# Fitting a minibinder to a Streptomyces helix-turn-helix protein

A single tryptophan lies among the arginines and leucines of the binding site on this target, a helix-turn-helix domain-containing protein from Streptomyces. The binder is a helical miniprotein of 94 residues. Every structure and outcome here comes from a prediction model, so the effects on binding are informed guesses, not measurements.

Target: MGHLAAQHLDSDLSLPAESRTRALLLQVQSHVRRHLRDPGLNPDSIAAAHHISTRYLHRLFQEQGVTVSAWIRQLRLERCRRALANPALAAVPVGAIAARWGFTRPAVFTRAFRAAYGLTPSEVRARALLSDGSALAVNKSAPLVNDAE

Starting binder: MSLKKEIIDPLFEIIENFDEKIEDNADVADILKEIGDEEKAKKLEKEIDKELKKALKKILKEISKVKDPKEVIKFLELLFEDRKEFYEKLKKEI

Computed backbone of the complex, before any changes:
């Protein structure tokens, strides 16, 4: 894990510099996605896990057009949106879905969610349940523009 | 160096596309397990396995284009360090 930007790679592998940067970014993104529920997930912990400076980590994400912290928040909101839009999870309370990714204050979650998607969490769920027969189509070829990414 | 980039860039594309395809199913499967719906969770996990096998076949095809894949394999080991399931299956095929 601590060998990703891998000083050993410099000695034995002849990767283009942009390819090493792309590999590191992919690994950071994968790490974030796998640890998204971890309350200790933050820029410092991510940088430490990949043996890079926090400054360098911020630069990687600046080139992506988003800060690391904003990207984590966007991912957490998107995980909530996709779960709310999935009829298979209709029995899971809205609050439980939000809490899964660190949204413990309902009003804060609702405001952030509406700001990101233009709909409340309940509206997204209601819309998905009304179109139950087309839920998989929404997942694969959605006529609705619900992807914030 | 350019020949390695021609092999490496398609590998990035394959991995990124796989991540995009399975993201929803992985999250939903985990939630279904937590609430006890094992049957629906297993269905989604089978879909994830299917996408994994497709991605592995594409990766093996790219590796087969290289006369000496040693450096490509080291590159893949780097990318898969955080993807234990993917890496274990790839190692069996190599």
């Amino acid at each position: 894990m601590g060998h990703l930007a891998a000083q050993h790679l410099d000695s034995d592998l002849s990767l283009p510099a942009e390819s090493r940067t792309r590999a590191l970014l992919l690994q950071v993104q994968s790490h974030v996605r796998r640890h998204l529920r971890d309350p200790g997930l933050n820029p410092d912990s991510i940088a430490a896990a990949h043996h890079i400076s926090t400054r360098y980590l911020h630069r990687l994400f600046q080139e992506q057009g988003v800060t690391v912290s904003a990207w984590i928040r966007q991912l957490r909101l998107e995980r909530c949106r996709r779960a709310l839009a999935n009829p298979a999870l209709a029995a899971v309370p809205v609050g439980a879905i939000a809490a899964r990714w660190g949204f413990t204050r309902p009003a804060v979650f609702t405001r952030a969610f509406r700001a990101a998607y233009g709909l409340t969490p309940s509206e997204v769920r209601a819309r998905a349940l009304l179109s139950d027969g087309s839920a998989l189509a929404v997942n694969k070829s959605a006529p609705l523009v619900n992807d914030a990414e | 160096m350019s020949l390695k980039k021609e092999i490496i860039d398609p590998l990035f594309e394959i991995i990124e596309n796989f991540d995009e395809k399975i993201e929803d199913n992985a999250d939903v499967a985990d939630i279904l397990k937590e609430i006890g719906d094992e049957e629906k969770a297993k269905k989604l996990e089978k879909e994830i396995d299917k996408e994994l096998k497709k991605a592995l076949k594409k990766i093996l095809k790219e590796i087969s284009k290289v006369k000496d894949p040693k450096e490509v394999i080291k590159f893949l080991e780097l990318l898969f360090e955080d993807r234990k399931e993917f890496y274990e299956k790839l190692k069996k095929e190599i």

Each variant is built on the running best, initially the starting binder, and compared with it.

## 1. I31E

With I31E, predicted binding is sharply reduced. The binder's I31, in helix 1, rests against the target's L89, R100 and W101, whereas the glutamate variant cannot be placed with confidence. A charge is probably costly in this largely nonpolar spot, though no reliable contacts are available to show it. Isoleucine stays.

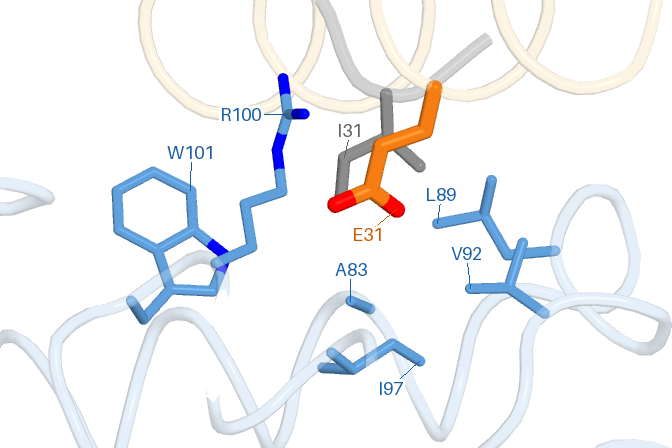
I31E near target L89, R100 and W101, with the old side chain gray, the new one orange and target residues blue. Dashes in these pictures mark polar contacts in a single prediction; the text goes by what most predictions agree on, which may be fewer bonds.

## 2. K5R

K5R leaves predicted binding essentially unchanged and is not adopted. Lysine and arginine at this helix 1 position both form a salt bridge with the target's E18. Arginine also leans against the target's P16, to no evident benefit.

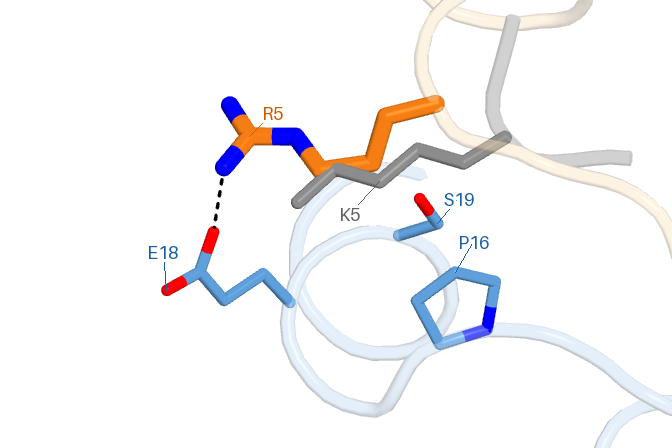
K5R beside target P16, E18 and S19.

## 3. V28E

The V28E variant ranks lower and is set aside. The binder's V28, in helix 1, makes a nonpolar contact with the target's L89, while glutamate only grazes the target's R82 and N86. It seems to surrender that packing without securing a polar partner.

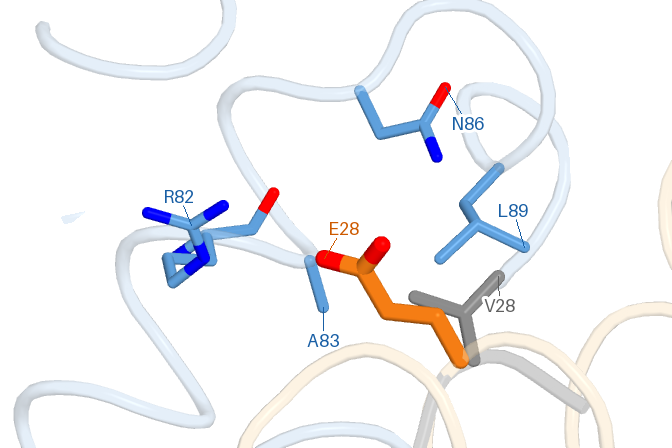
V28E among target R82, N86 and L89.

## 4. V28E, D37K and K74E

Together, V28E, D37K and K74E rank higher and become the running best. This time the binder's E28 forms a salt bridge with the target's R82 and a hydrogen bond with N86. In a binder loop, K37 lies against the target's A88 and hydrogen-bonds to its backbone, where aspartate had no lasting contact. In helix 3, E74 largely gives up the lysine's contact with the target's L13.

Since V28E alone ranks lower, the gain appears to need one or both companion mutations, but their contributions cannot be separated.

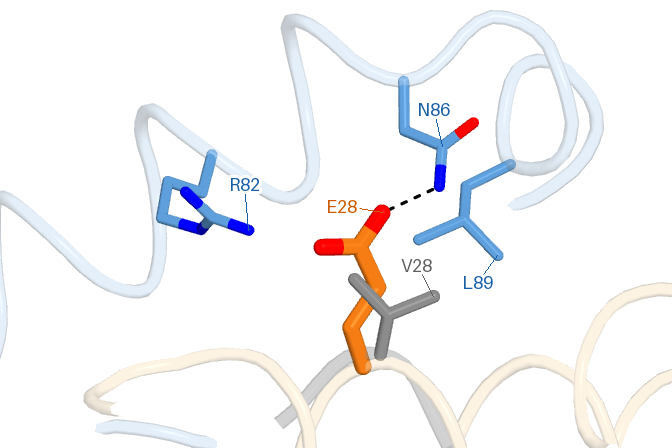
V28E with target R82, N86 and L89.

## 5. K5Y

K5Y is predicted to destabilize the complex greatly, so lysine remains. Tyrosine reaches the target's P16 but loses the salt bridge to E18, and the binder's L3 loses a backbone hydrogen bond to the target's S14. Arginine is tolerated here, which suggests that positive charge matters more than added contact with the proline.

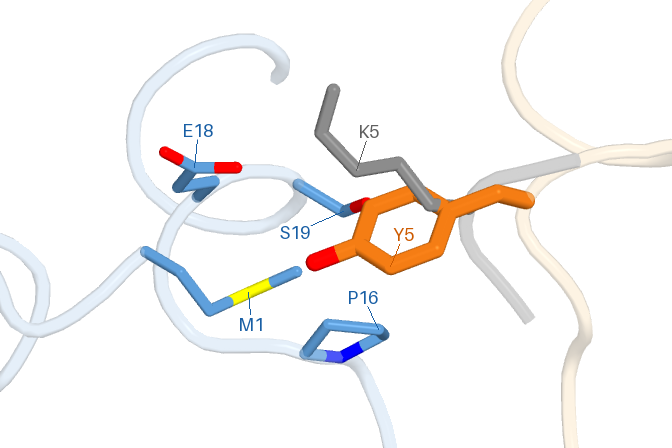
K5Y near target P16, E18 and S19.

## 6. L3I

L3I is inferior by the score and is dropped. In the binder's N-terminal loop, L3 nestles against the target's L13 and L15 and pairs backbone to backbone with S14. Isoleucine holds none of these contacts steadily, perhaps because branching close to the main chain fits poorly against the target's loop.

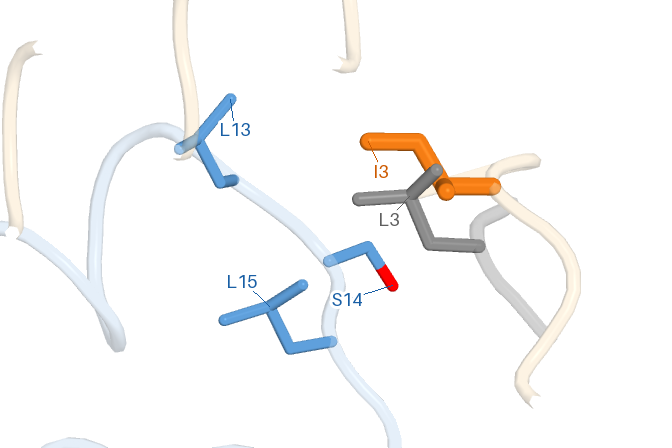
L3I alongside target L13, S14 and L15.

## 7. F75Y

Predicted binding is reduced by F75Y, and phenylalanine is retained. The binder's F75, in helix 3, touches the target's L15, and tyrosine touches L13 as well. However, the binder's L3 loses its hold on the target's S14 and L15. The added hydroxyl may disturb this leucine-rich patch.

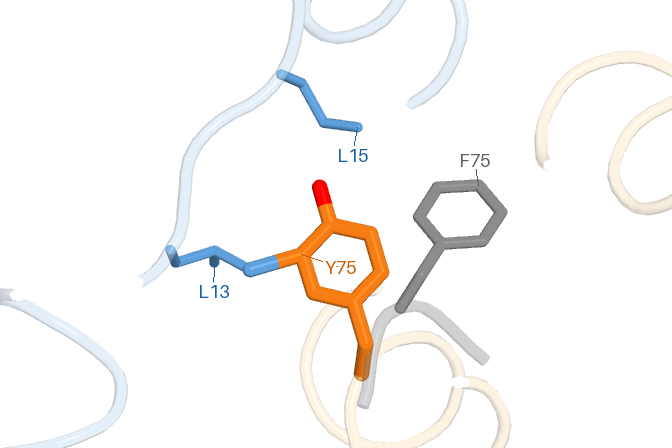
F75Y against target L13 and L15.

## 8. M1S

M1S improves predicted binding and joins the running best. Methionine at the binder's N-terminus merely brushes the target's S14, whereas serine makes backbone-to-backbone hydrogen bonds with both D12 and S14. A small side chain plausibly lets the chains lie closer. The binder's I8 and F12 also gain contact with the target's L15, although L3 loses it.

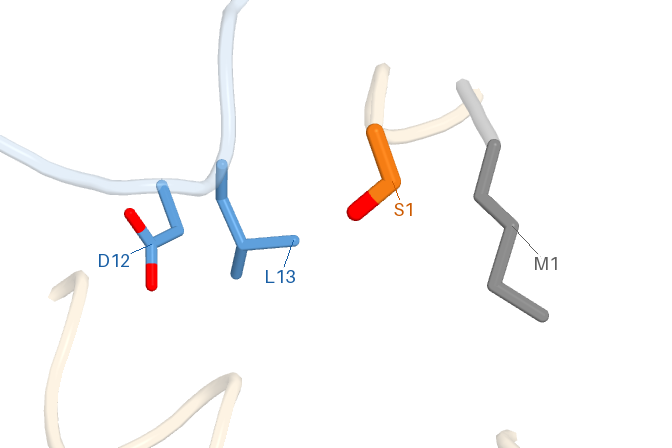
M1S next to target D12 and L13.

## 9. L78F, L79F and D82E

The combination of L78F, L79F and D82E ranks far lower and is discarded. At the end of binder helix 3, F78 only skims the target's Q27, where leucine had no stable contact. F79 keeps the backbone hydrogen bond to Q27 and adds packing against it and A23. In the following loop, E82 trades a hydrogen bond to the target's S30 for a salt bridge with R34.

Meanwhile, the binder's S1 and L3 lose their backbone bonds to the target. The larger side chains may shift the binder, but no single mutation can be blamed.

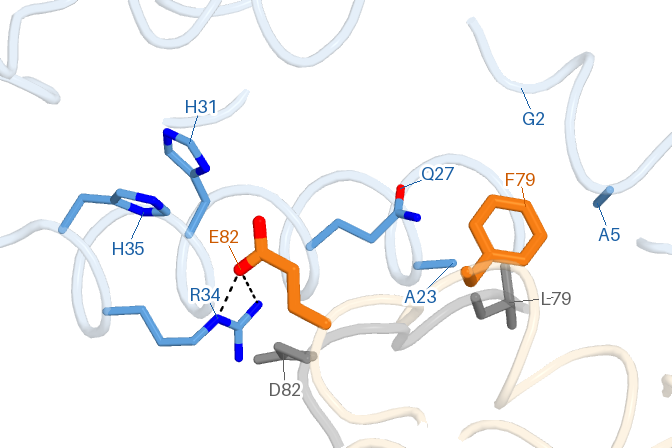
L79F and D82E near target A23, Q27 and R34.

## 10. D19L

D19L ranks below the running best and is not kept. In binder helix 1, aspartate lightly touches the target's S30, and leucine just as lightly touches L26. These slight contacts explain little, though the binder's S1 also loses its backbone bonds to the target's D12 and S14.

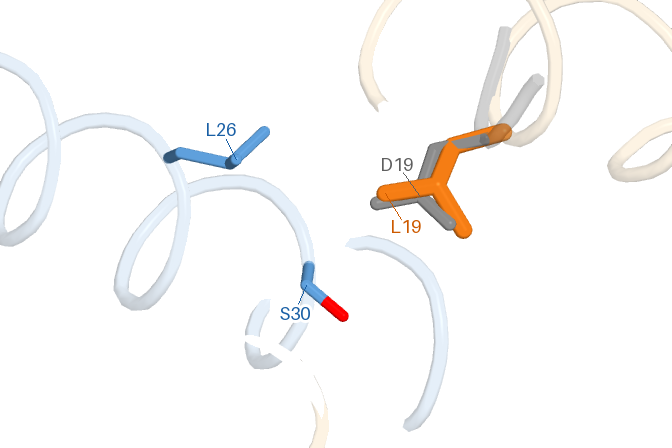
D19L near target L26 and S30.

## 11. D24E

D24E is predicted to stabilize the complex and is carried forward. In binder helix 1, aspartate forms a salt bridge with the target's R79 and touches R82. Glutamate lies along both arginines and moves the salt bridge to R82. Its extra reach apparently outweighs a close approach to the target's like-charged E78. Elsewhere, the binder's D19 gains a salt bridge with the target's R33, and E28 gains contact with L89.

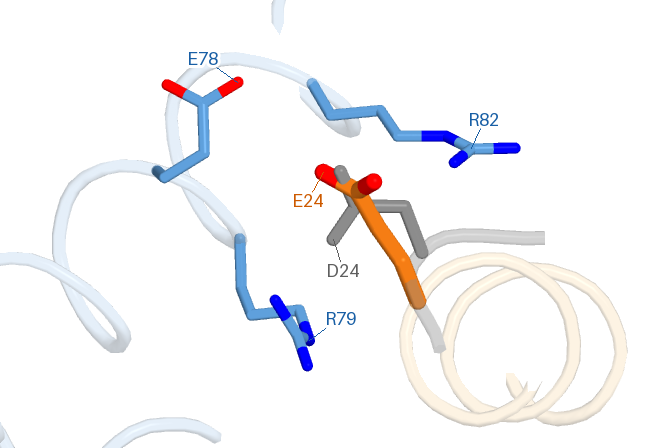
D24E among target E78, R79 and R82.

## 12. E20T, D27A and L52K

A variant carrying E20T, D27A and L52K is inferior by the score and goes no further. In binder helix 1, T20 hydrogen-bonds to the target's R33, against which glutamate had rested. A27 still touches the target's R79 and W101 but cannot form aspartate's salt bridge with R79. Position 52, in helix 2, has no persistent target contact either way. The lost bridge is a plausible cause, though it is not tested alone.

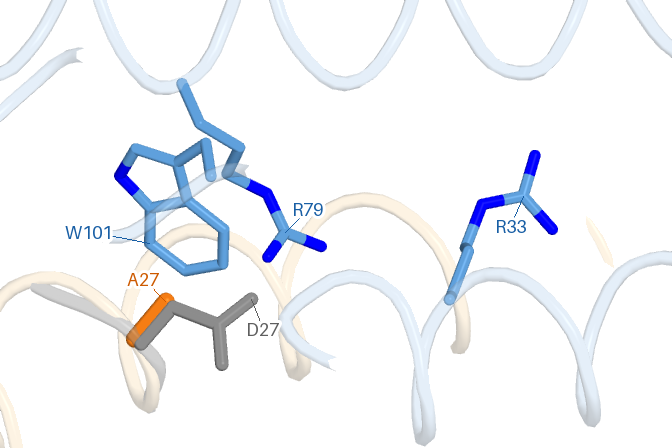
D27A with target R33, R79 and W101.

## 13. L79M

With L79M the design ranks lower, so leucine stays in helix 3. Both residues make the same backbone hydrogen bond to the target's Q27, so the local contacts do not explain the result. Farther away, contacts lapse between binder F12 and target L15, and between binder E28 and target L89.

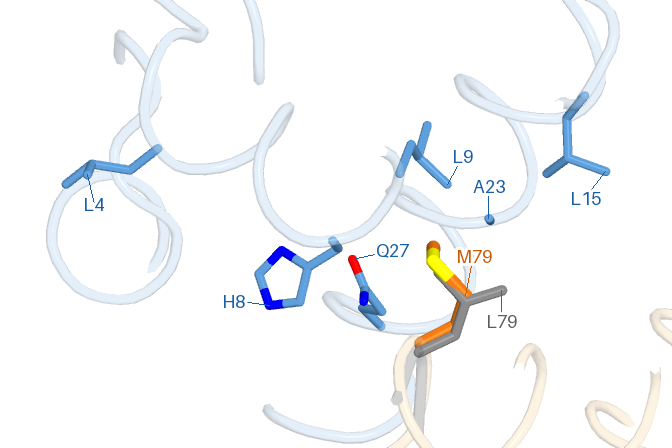
L79M near target L15, A23 and Q27.

## 14. I31E

On the current running best, I31E greatly reduces predicted binding and is rejected. Glutamate keeps isoleucine's contacts with the target's L89 and R100, adding a salt bridge to R100 and a hydrogen bond to W101. Yet the binder's distant S1 and L3 lose their backbone bonds to the target. Both attempts at this mutation suggest that the spot favors a nonpolar side chain, even when a carboxylate can find partners.

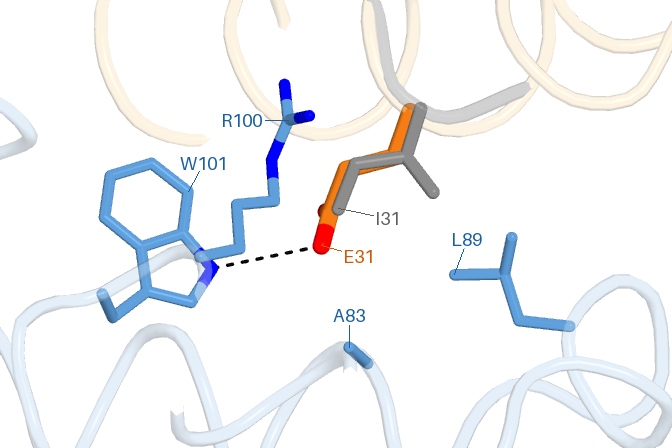
I31E beside target L89, R100 and W101.

## 15. E23K, L32Y and F80L

Predicted binding is reduced when E23K, L32Y and F80L are combined, and none is kept. In binder helix 1, K23 gives up glutamate's contact with the target's R33 and salt bridge with R34, making a backbone hydrogen bond to R79 instead. Y32 preserves contact with the target's L89 and adds a hydrogen bond to N86. In the loop after helix 3, L80 loses phenylalanine's contacts with the target's L26 and Q27. The charge reversal, the lost ring and the loss of the binder's N-terminal backbone bonds could all contribute.

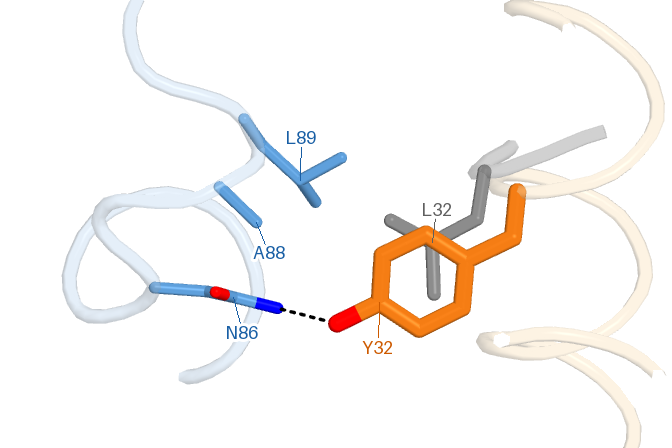
L32Y near target N86, A88 and L89.

## 16. E28D

E28D is predicted to destabilize the complex, so glutamate remains. Aspartate keeps the salt bridge to the target's R82 but loses the hydrogen bond to N86 and the packing against R82, N86 and L89. Charge alone seems insufficient, with the shorter side chain unable to span these neighbors.

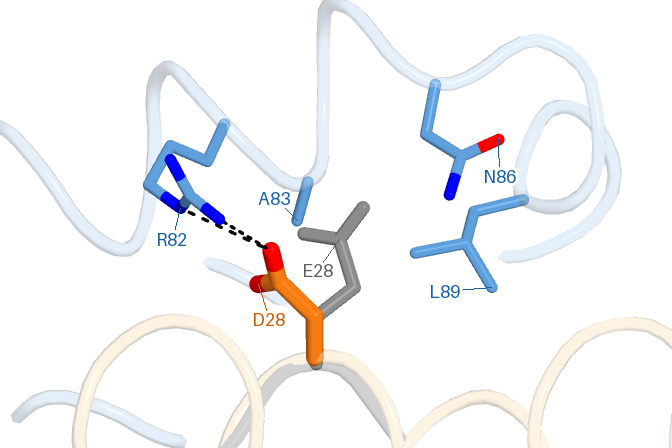
E28D with target R82, N86 and L89.

## 17. L78M

The L78M variant ranks about level with the running best, which is left as it is. In binder helix 3, leucine and methionine both rest against the target's L9, suggesting that either aliphatic chain serves.

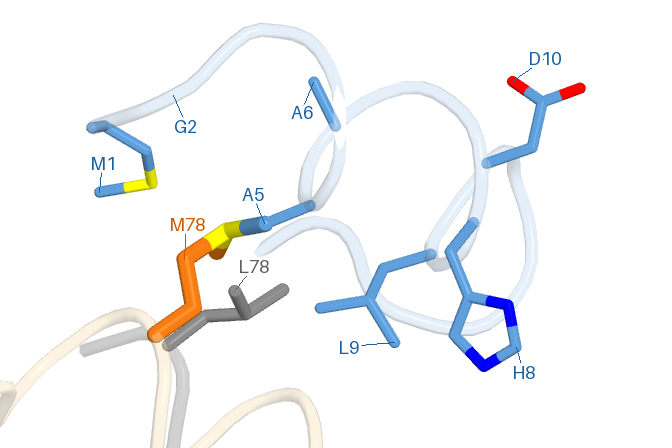
L78M near target H8 and L9.

## 18. F80Y

F80Y ranks lower and is not adopted. The binder's F80 lies against the target's L26 and Q27, but tyrosine makes no sustained contact, and the binder's S1 loses its backbone bonds to the target. The hydroxyl may be hard to accommodate where the plain ring sits.

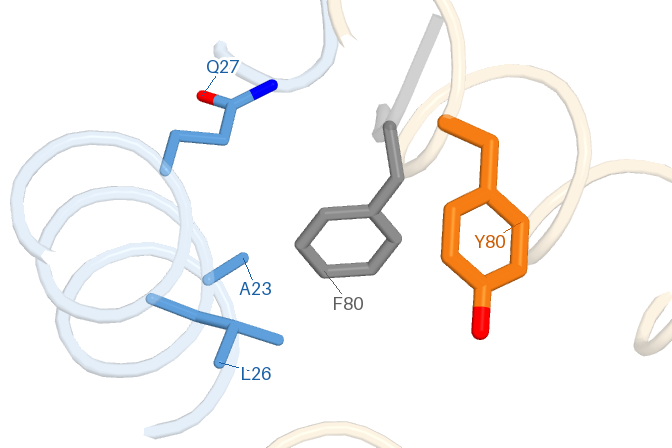
F80Y beside target A23, L26 and Q27.

## What the target asks of a binder

The best design overall is variant 11, carrying M1S, D24E, V28E, D37K and K74E. It ranks far higher than the start, and its interface is predicted with confidence.

Final binder: SSLKKEIIDPLFEIIENFDEKIEENADEADILKEIGKEEKAKKLEKEIDKELKKALKKILKEISKVKDPKEVIEFLELLFEDRKEFYEKLKKEI

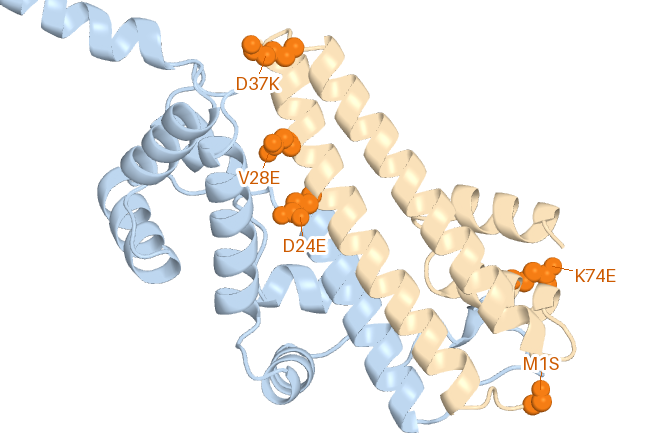
The final complex, with the target pale blue, the binder pale orange and side chains that differ from the start as orange spheres.

The predictions favor acidic side chains along binder helix 1, facing the target's arginines. Binder E16 pairs with R22, D19 with R33, E23 with R34, D27 with R79 and E34 with R100. Near the target's R82, glutamate is preferred to aspartate at binder positions 24 and 28, although E28 is adopted only alongside K37 and E74. Binder position 5, facing the target's E18, favors lysine or arginine.

Nonpolar residues carry much of the remaining modelled interface. Binder I31, L32 and I35 gather around the target's L89, F12 and F80 meet its L26, and F75 covers its L9, L13 and L15. At the binder's N-terminus, serine at position 1 and leucine at position 3 support backbone pairing with the target's loop at D12 and S14, which many lower-ranking variants lose in whole or in part.

The predictions argue against glutamate at binder position 31, tyrosine at 5, 75 or 80, isoleucine at 3, leucine at 19 and methionine at 79. They favor changes that preserve the fit of the whole interface over those that add a local contact at its expense.